Side-chain replacements in a nanobody modelled against a Sphingomonas DUF4892 protein

The target is a DUF4892 domain-containing protein from Sphingomonas, possibly a single domain of it: MVLTLAAAALLNAAAAQSLISTDQLPNLFIAACFDGSVRMSGGDATPIPFSELPAALRRRLGSPSAAKVWKLRGGDPSYLYLLDYAGRSNPKICGVAAENMALRSASAVVETRLYGRPASAELAKSTEWLNVAQGYKALATRAGGYTILQVNWLAPKLAEVPQTQ

The starting binder is a nanobody of 120 residues: QVQLQESGGGLVQAGGSLRLSCAASGSTGPIFAAGWYRQAPGKQRELVAAIITGRPPEYANSVKGRFTISRDNAANTVYLQMNSLKPEDTAVYYCNVLQDVNEFIVFAYWGQGTQVTVSS

Folding the sequences together gives this model.
Amino acid sequence: MVLTLAAAALLNAAAAQSLISTDQLPNLFIAACFDGSVRMSGGDATPIPFSELPAALRRRLGSPSAAKVWKLRGGDPSYLYLLDYAGRSNPKICGVAAENMALRSASAVVETRLYGRPASAELAKSTEWLNVAQGYKALATRAGGYTILQVNWLAPKLAEVPQTQ
Amino acid sequence: QVQLQESGGGLVQAGGSLRLSCAASGSTGPIFAAGWYRQAPGKQRELVAAIITGRPPEYANSVKGRFTISRDNAANTVYLQMNSLKPEDTAVYYCNVLQDVNEFIVFAYWGQGTQVTVSS
């Protein structure tokens, strides 16, 4: 059982306010990337092409075959992205990146929200969460002037393992 | 790209043993984890065992003490030794391999599956 905040409610509240506060970005990451129920409205985010994502992020993300990227409304540059890669139908990346999101507090929110898998997060980096049973690797890191919360889905949820596709 | 070939499945009597192999071929960039999953009819696929570089192997509680995962890096092969098999172990077994492209991108590759049937 995954206990998630109402992802749609969080984003709807942000849309009603027209600003997404930086301290809400870790909750947005969990809602958008794990819950899958987030709907982006024009009031809370602007869709942009992948090419308009900052170069520091694009260099690390390579060349996805399909991308949905939003510039989030707020005082600081922040983005939500969903990426697929050709030829490897399993690699899916979902992430939130922001200039002024504090890494330590964001990591603590993610760890609390991911329930029970800190052992994998200790693979030489205190901000990685590998969950082979649920099929993901999540990370929280600072790179290129951005704090990044990201998950790489290694397989669709176990009920969606590739041979059923 | 990495291609995976499972082998070693089959029909065995309860109490018997099987050894599954998963041979990886093709582009073999850094592989930091490999595992075995199984799916019985009408059930969700579950992790059986995983081997992660730099960490002890992980096992499902239902197989601890009976199953052993191992890796032969020279042969690019992952093994699952299954001892003291029970009818409840009957399932299709899938191997998977995780290839670390960089800090941000991890690819997962899956085999096609091999059937294990344990008769009472």

The site combines a face of strand residues, including target Leu130, Lys137, Thr141, Ile148, Gln150 and Asn152, with helical Arg60 and Leu61 and loops bearing Arg88, Val132 and Leu154. The nanobody lays CDR3 across this face, while CDR1, CDR2 and framework residues gather near target Leu130 and Val132. Residues are numbered sequentially along each chain, without an antibody numbering scheme.

All structures and changes in binding described here come from computation, not experiment. Each design carries binder replacements made on the template, meaning the best design so far, and is compared with it.

Our model suggests that F32L, V106E and A108K together severely hinder recognition of the target. No reliable complex emerges. In the template, CDR1 Phe32 rests on target Leu130, and CDR3 Val106 and Ala108 both meet target Leu154. Placing long, charged side chains against that leucine may be costly, but the replacements cannot be judged separately.

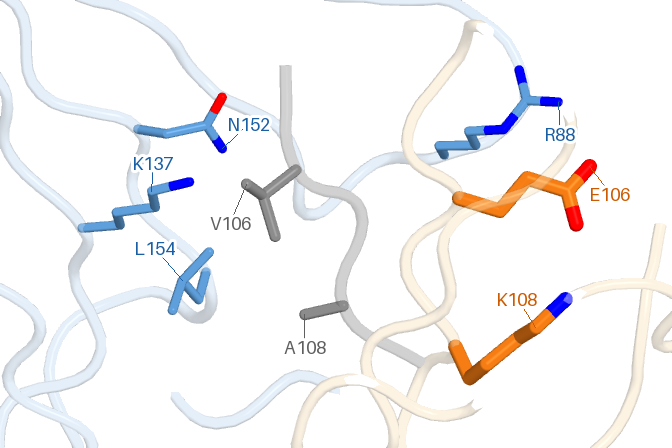
V106E and A108K, overlaid on the template's pose near target Lys137 and Leu154, with old side chains gray, new ones orange and target residues blue. Here and below, any dashes link polar atoms that lie close in one sampled model; the text counts only contacts that most of the models share.

Next to the template, the R55V design is predicted to bind worse. Arg55 in CDR2 lies against target Ser120 and hydrogen bonds to it, whereas valine only grazes target Leu123. The short, nonpolar side chain probably lacks both the reach and the donor groups to engage this part of the surface.

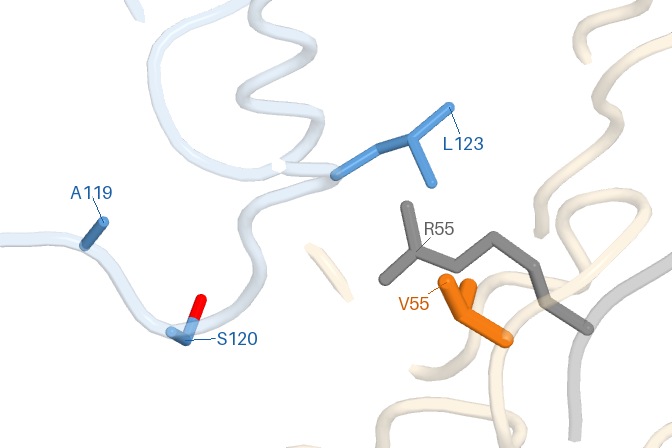
R55V beside target Ala119, Ser120 and Leu123.

For F104L, V106T and F107G combined, the model expects binding to fall sharply. It cannot place the binder with confidence. All three lie in CDR3, where the original residues cover target Arg60 and Leu61, Lys137 and Leu154, and Arg88 and Pro91, respectively. Glycine removes a side chain and loosens the backbone, which could unsettle the loop, though this design cannot single it out.

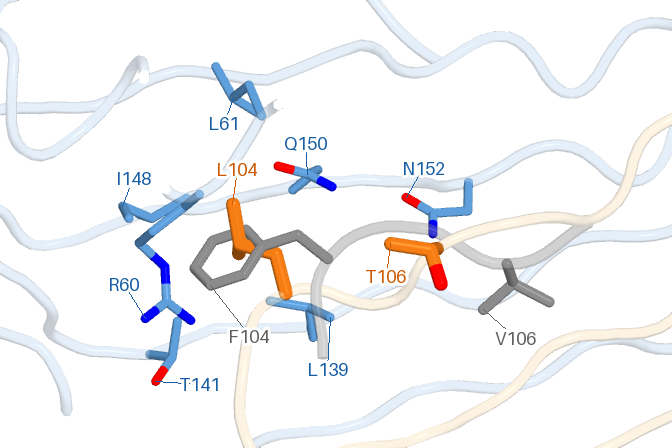
F104L and V106T with target Arg60, Leu61, Ile148 and Asn152.

The model suggests that N102V strongly hinders recognition. Asn102 in CDR3 donates a hydrogen bond to the backbone of target Arg60, and with valine there is no dependable pose. A purely nonpolar side chain seems poorly suited to sitting beside this backbone.

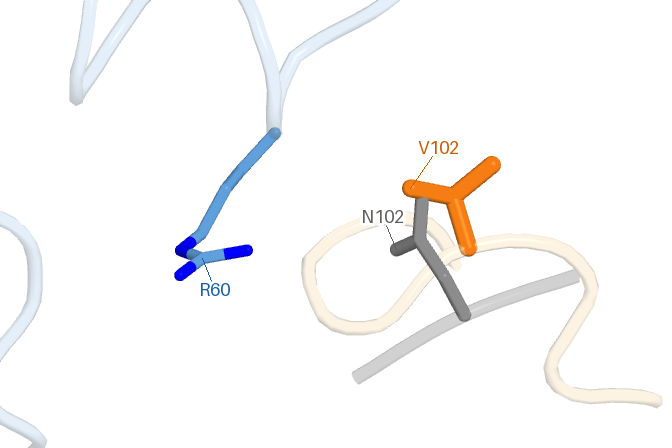
N102V next to target Arg60.

Compared with the template, the F104D design binds far worse in the prediction. Its placement is uncertain. Binder Phe104 occupies a pocket lined by target Arg60, Leu61, Thr141, Ala143 and Ile148. Despite the nearby arginine, a carboxylate probably pays heavily for shedding water in these largely nonpolar surroundings.

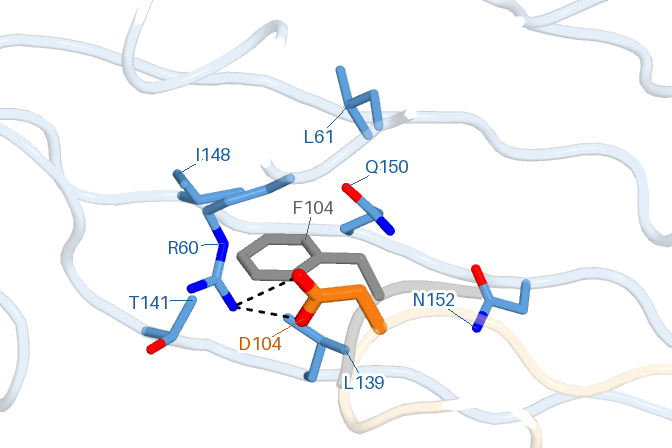
F104D among target Arg60, Leu61, Thr141 and Ile148.

For E103W with Y109M, the model expects a steep fall in binding. No credible pose remains. In CDR3, Glu103 hydrogen bonds to target Thr141 and Tyr109 to target Arg88. Losing these polar groups or accommodating the bulky indole could be responsible.

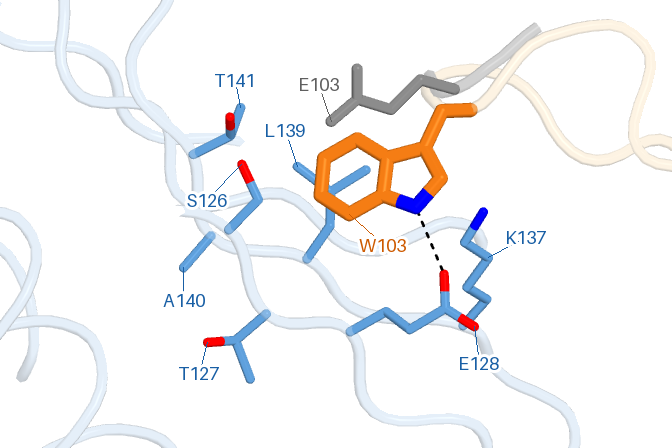
E103W near target Glu128, Leu139 and Thr141.

Our model suggests that F104L alone enhances recognition. Leucine gives up the ring's contacts with target Thr141 and Ala143 but keeps Arg60, Leu61 and Ile148, and its backbone now hydrogen bonds to target Asn152 as well as Gln150. Binder Glu103 gains a salt bridge with target Arg60, and binder Phe107 reaches target Asn90. The smaller side chain apparently lets CDR3 settle more closely against the strand. This design becomes the template.

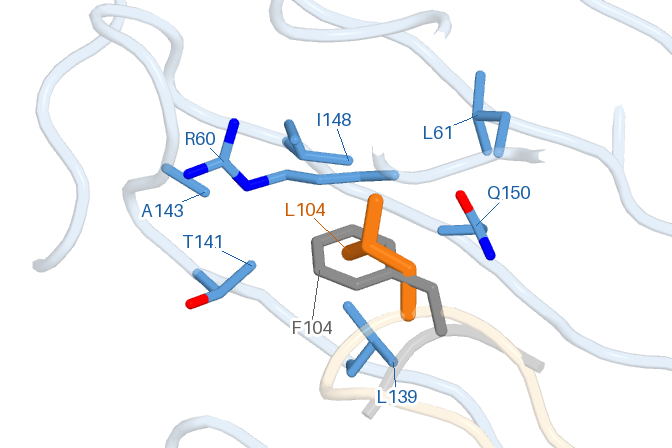
F104L among target Arg60, Leu61, Thr141, Ala143 and Ile148.

Next to the new template, the design with A50D, R55F and E103I is predicted to bind much worse. The model finds no trustworthy arrangement. A50D puts a charge where CDR2 meets nonpolar target Val132, and E103I removes the acid that pairs with target Arg60. Both are plausible liabilities, while binder Arg55 only brushes target Leu130 in this template.

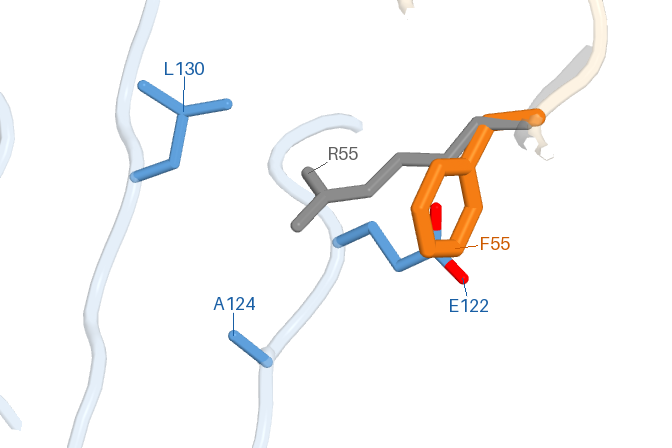
R55F, overlaid on the template's pose, with target Glu122, Ala124 and Leu130.

For I52T, N102T and F107K together, the model expects binding to hold about level. Binder Thr52 keeps target Leu130 but loses Val132, binder Thr102 lacks the hydrogen bond to target Arg60, and binder Lys107 lies on target Ser89 instead of Arg88 and Asn90. Binder Ile105 also shifts from target Leu61 and Ile93 to Pro91. The Asn102 hydrogen bond is thus dispensable in this context, and threonine's hydroxyl may explain why it is tolerated where valine is not. The template stays unchanged.

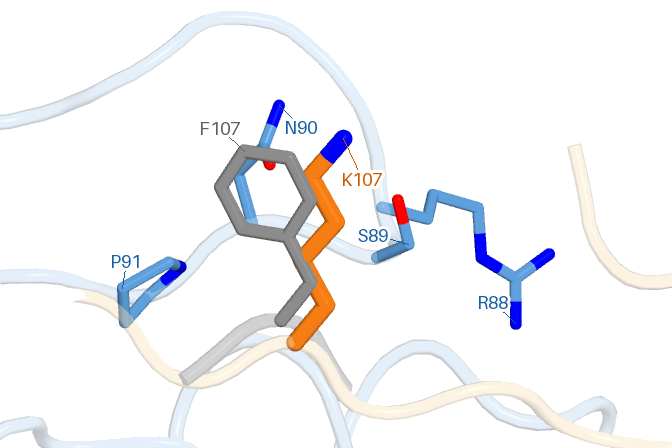
F107K along target Arg88, Ser89, Asn90 and Pro91.

The model suggests that R55L with L104Y greatly hinders recognition. Binder Leu55 makes no lasting contact. Tyr104 keeps the backbone hydrogen bonds and reaches target Leu139 and Thr141, but leaves Leu61, and binder Asn102 and Glu103 lose their polar links to target Arg60. The large ring may displace its CDR3 neighbours, although the loss of Arg55 could also contribute.

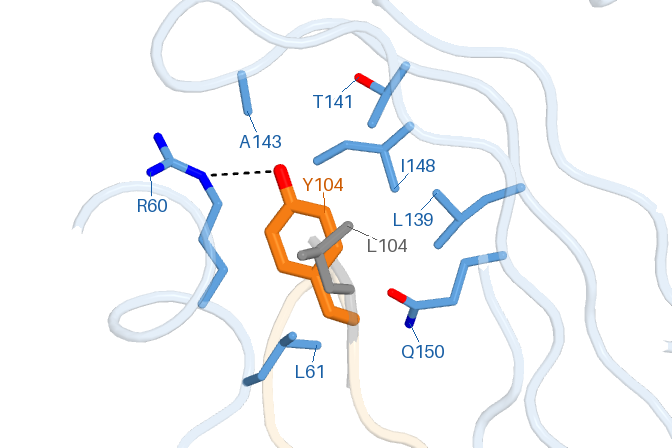
L104Y among target Arg60, Leu61, Leu139 and Thr141.

Relative to the template, the I105P design is expected to bind far worse. Ile105 in CDR3 sits against target Leu61 and Ile93, and proline yields no convincing complex. Lacking an amide hydrogen and restricting the backbone, proline probably distorts the extended stretch that runs along the target strand.

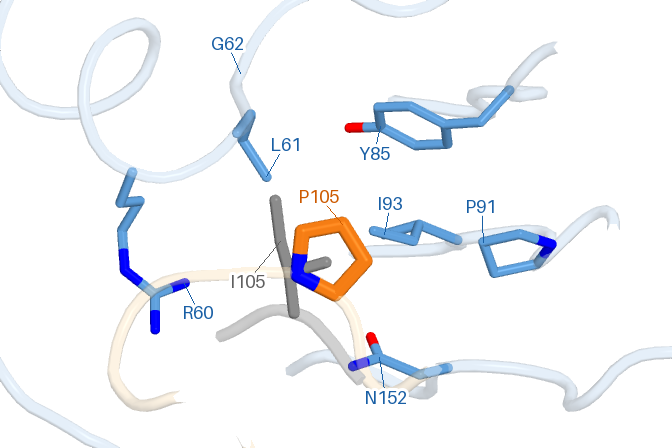
I105P near target Leu61, Tyr85 and Ile93.

For F32I, D100R and V106T together, the model expects binding to rise. Binder Thr106 still rests on target Lys137 and Leu154 and adds a hydrogen bond to the lysine, though it loses valine's contacts with target Asn152. Binder Ile32 keeps target Lys137 but releases Leu130, whose backbone now accepts a hydrogen bond from binder Arg55. D100R in CDR3 sacrifices a salt bridge with target Lys137, which ordinarily would be unfavourable, so the gain cannot be assumed for each replacement. All three enter the template. With F104L and V106T now tolerated together, F107G becomes the likelier cause of the earlier loss.

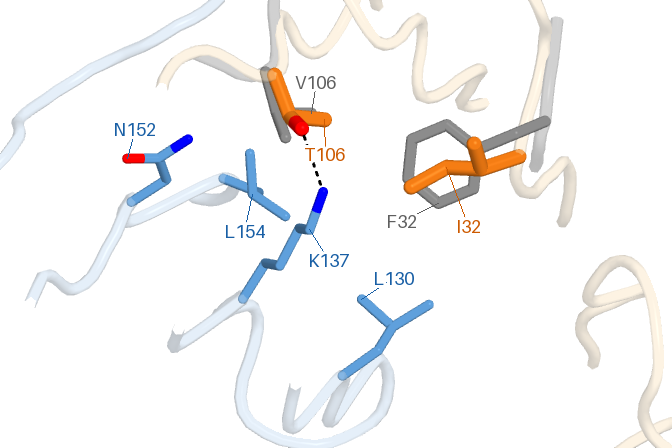
V106T and F32I with target Leu130, Lys137, Asn152 and Leu154.

Our model suggests that T106H hinders recognition. Histidine hydrogen bonds to target Asn152 instead of Lys137 and no longer touches Leu154, while binder Ala108 loses a backbone hydrogen bond to target Ser89. A compact side chain seems to fit between the lysine and leucine better than a ring does.

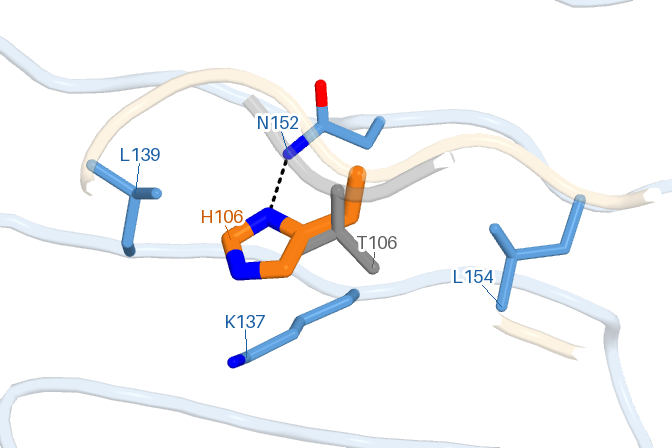
T106H with target Lys137, Asn152 and Leu154.

Next to the template, the design with L104T and F107L binds worse by prediction. Binder Thr104 hydrogen bonds to the backbone of target Arg60 but loses Leu61 and Ile148, and binder Asn102 and Glu103 each lose a contact with that arginine. Binder Leu107 skims target Asn90 and Pro91, replacing a phenylalanine with no persistent contact in this template. An underfilled pocket is a plausible cause, though not an isolated one.

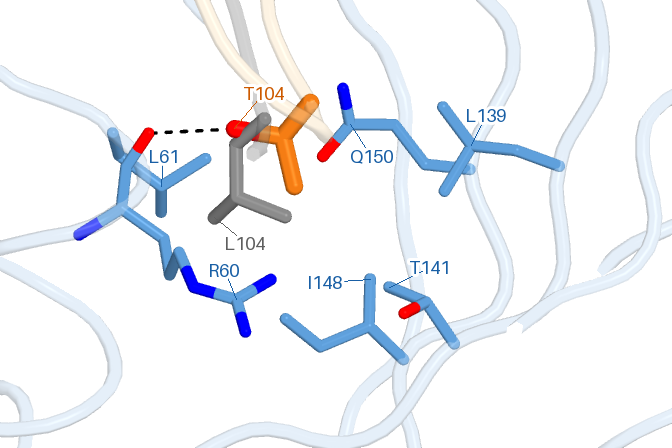
L104T among target Arg60, Leu61, Ile148 and Gln150.

For A33L with T106L, the model expects binding to drop steeply. Leu33 in CDR1 reaches target Val132, but binder Ala50 loses its contact there. Binder Leu106 touches target Lys137 without a hydrogen bond and misses Leu154, and the link from binder Ala108 to target Ser89 again disappears. Added bulk at either position may push the partners out of register.

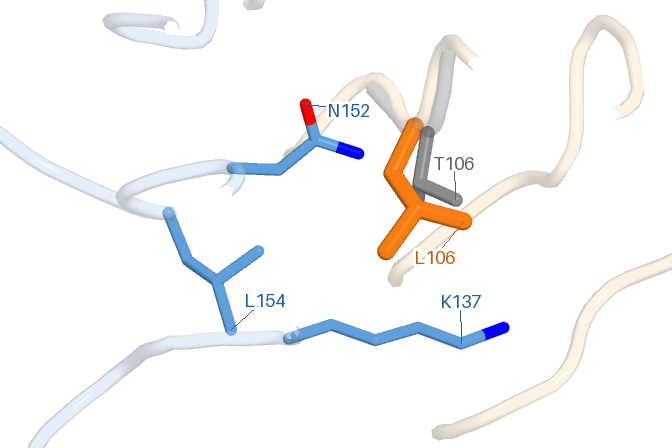
T106L with target Lys137, Asn152 and Leu154.

The model suggests that L104N has little effect on recognition. Asparagine gives up target Leu61 and Ile148 but hydrogen bonds to Arg60 and Gln150 and preserves the backbone pairing, while binder Glu103 gains a hydrogen bond to target Thr141. A neutral polar group of roughly leucine's size can apparently compensate for the lost nonpolar contact. The template retains leucine.

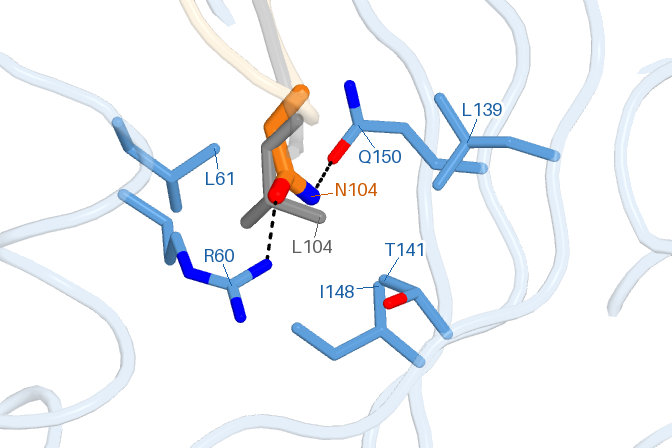
L104N among target Arg60, Leu61, Thr141 and Gln150.

Compared with the template, the design with A34V and I105V is predicted to bind better. Position 34 in CDR1 stays clear of the target with either residue, so any effect is presumably indirect. Binder Val105 keeps target Leu61 and exchanges Tyr85 for Ile93. Hydrogen bonds from binder Arg55 to target Leu130 and from binder Ala108 to target Ser89 are lost, so the contacts do not readily explain the gain. Both replacements are carried forward.

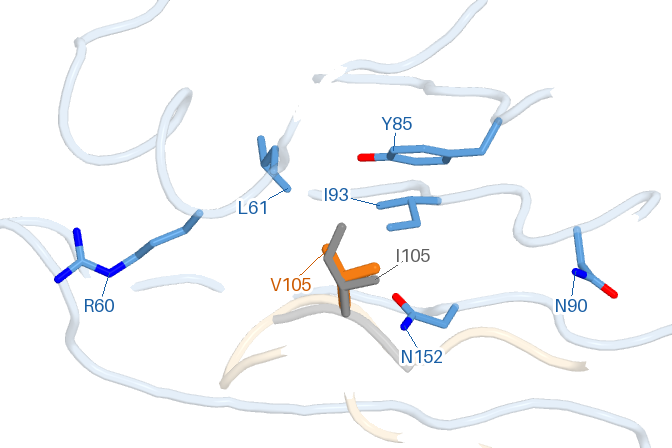
I105V near target Leu61, Tyr85 and Ile93.

For R55E, L98F and V105P combined, the model expects a large fall in binding. The binder has no well-defined position. R55E reverses a peripheral charge, and L98F enlarges a CDR3 residue that rests on target Leu154. Proline at binder position 105, already damaging alone, may be enough to account for the result.

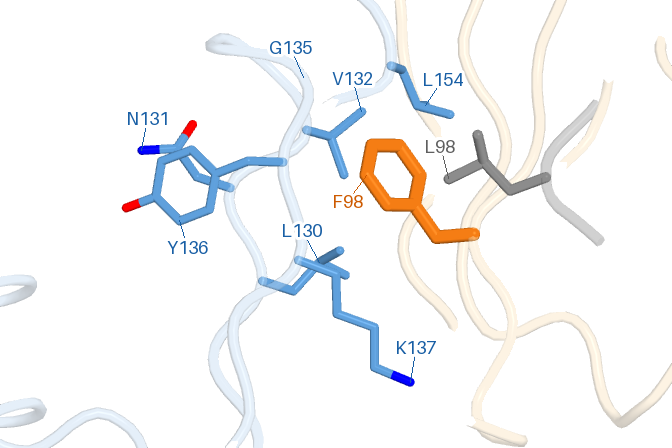
L98F near target Val132, Lys137 and Leu154.

The best design overall carries F32I, A34V, D100R, F104L, I105V and V106T. It has a confidently modelled interface and is predicted to bind far better than the starting nanobody: QVQLQESGGGLVQAGGSLRLSCAASGSTGPIIAVGWYRQAPGKQRELVAAIITGRPPEYANSVKGRFTISRDNAANTVYLQMNSLKPEDTAVYYCNVLQRVNELVTFAYWGQGTQVTVSS

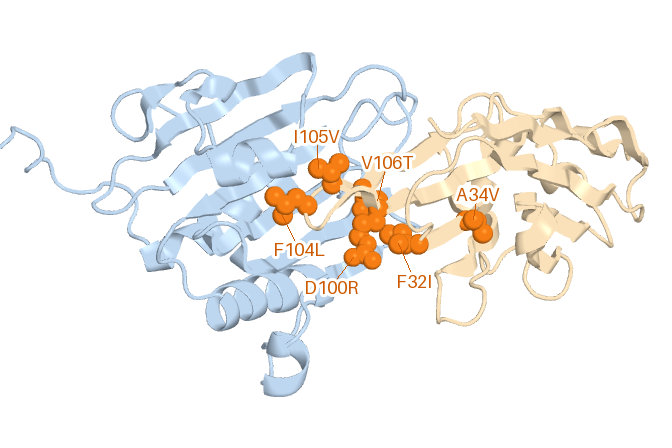
The final complex, with the target pale blue, the binder pale orange and side chains that differ from the start as orange spheres.

The predictions favor a binder whose CDR3 runs along the target strand, with the backbone of position 104 hydrogen bonded to target Gln150 and Asn152. That position prefers a medium-sized, uncharged side chain: leucine against target Arg60, Leu61 and Ile148, or asparagine with compensating hydrogen bonds. Binder position 105 suits a branched aliphatic residue against target Leu61 and Ile93. Position 106 suits a small branched one between target Lys137 and Leu154, where threonine can also hydrogen bond to the lysine. A small polar residue at binder position 102 and glutamate at 103 complement target Arg60.

Around this core, the modelled interface retains binder Leu47, Ala50 and Ile52 on target Val132, binder Tyr37 bonded to that residue's backbone, and binder Leu98 and Ala108 on target Leu154. Arginine at binder position 55 is preferred to valine, whereas Arg100 sits near the like charge of target Lys137 and has no demonstrated benefit of its own. The clearest replacements to avoid are valine at 102, aspartate at 104, proline at 105 and histidine at 106. The predictions also lean against aromatic rings at 104 and, on evidence from combined replacements only, against leucine at 106, glycine at 107 and new charges facing target Val132 or Leu154.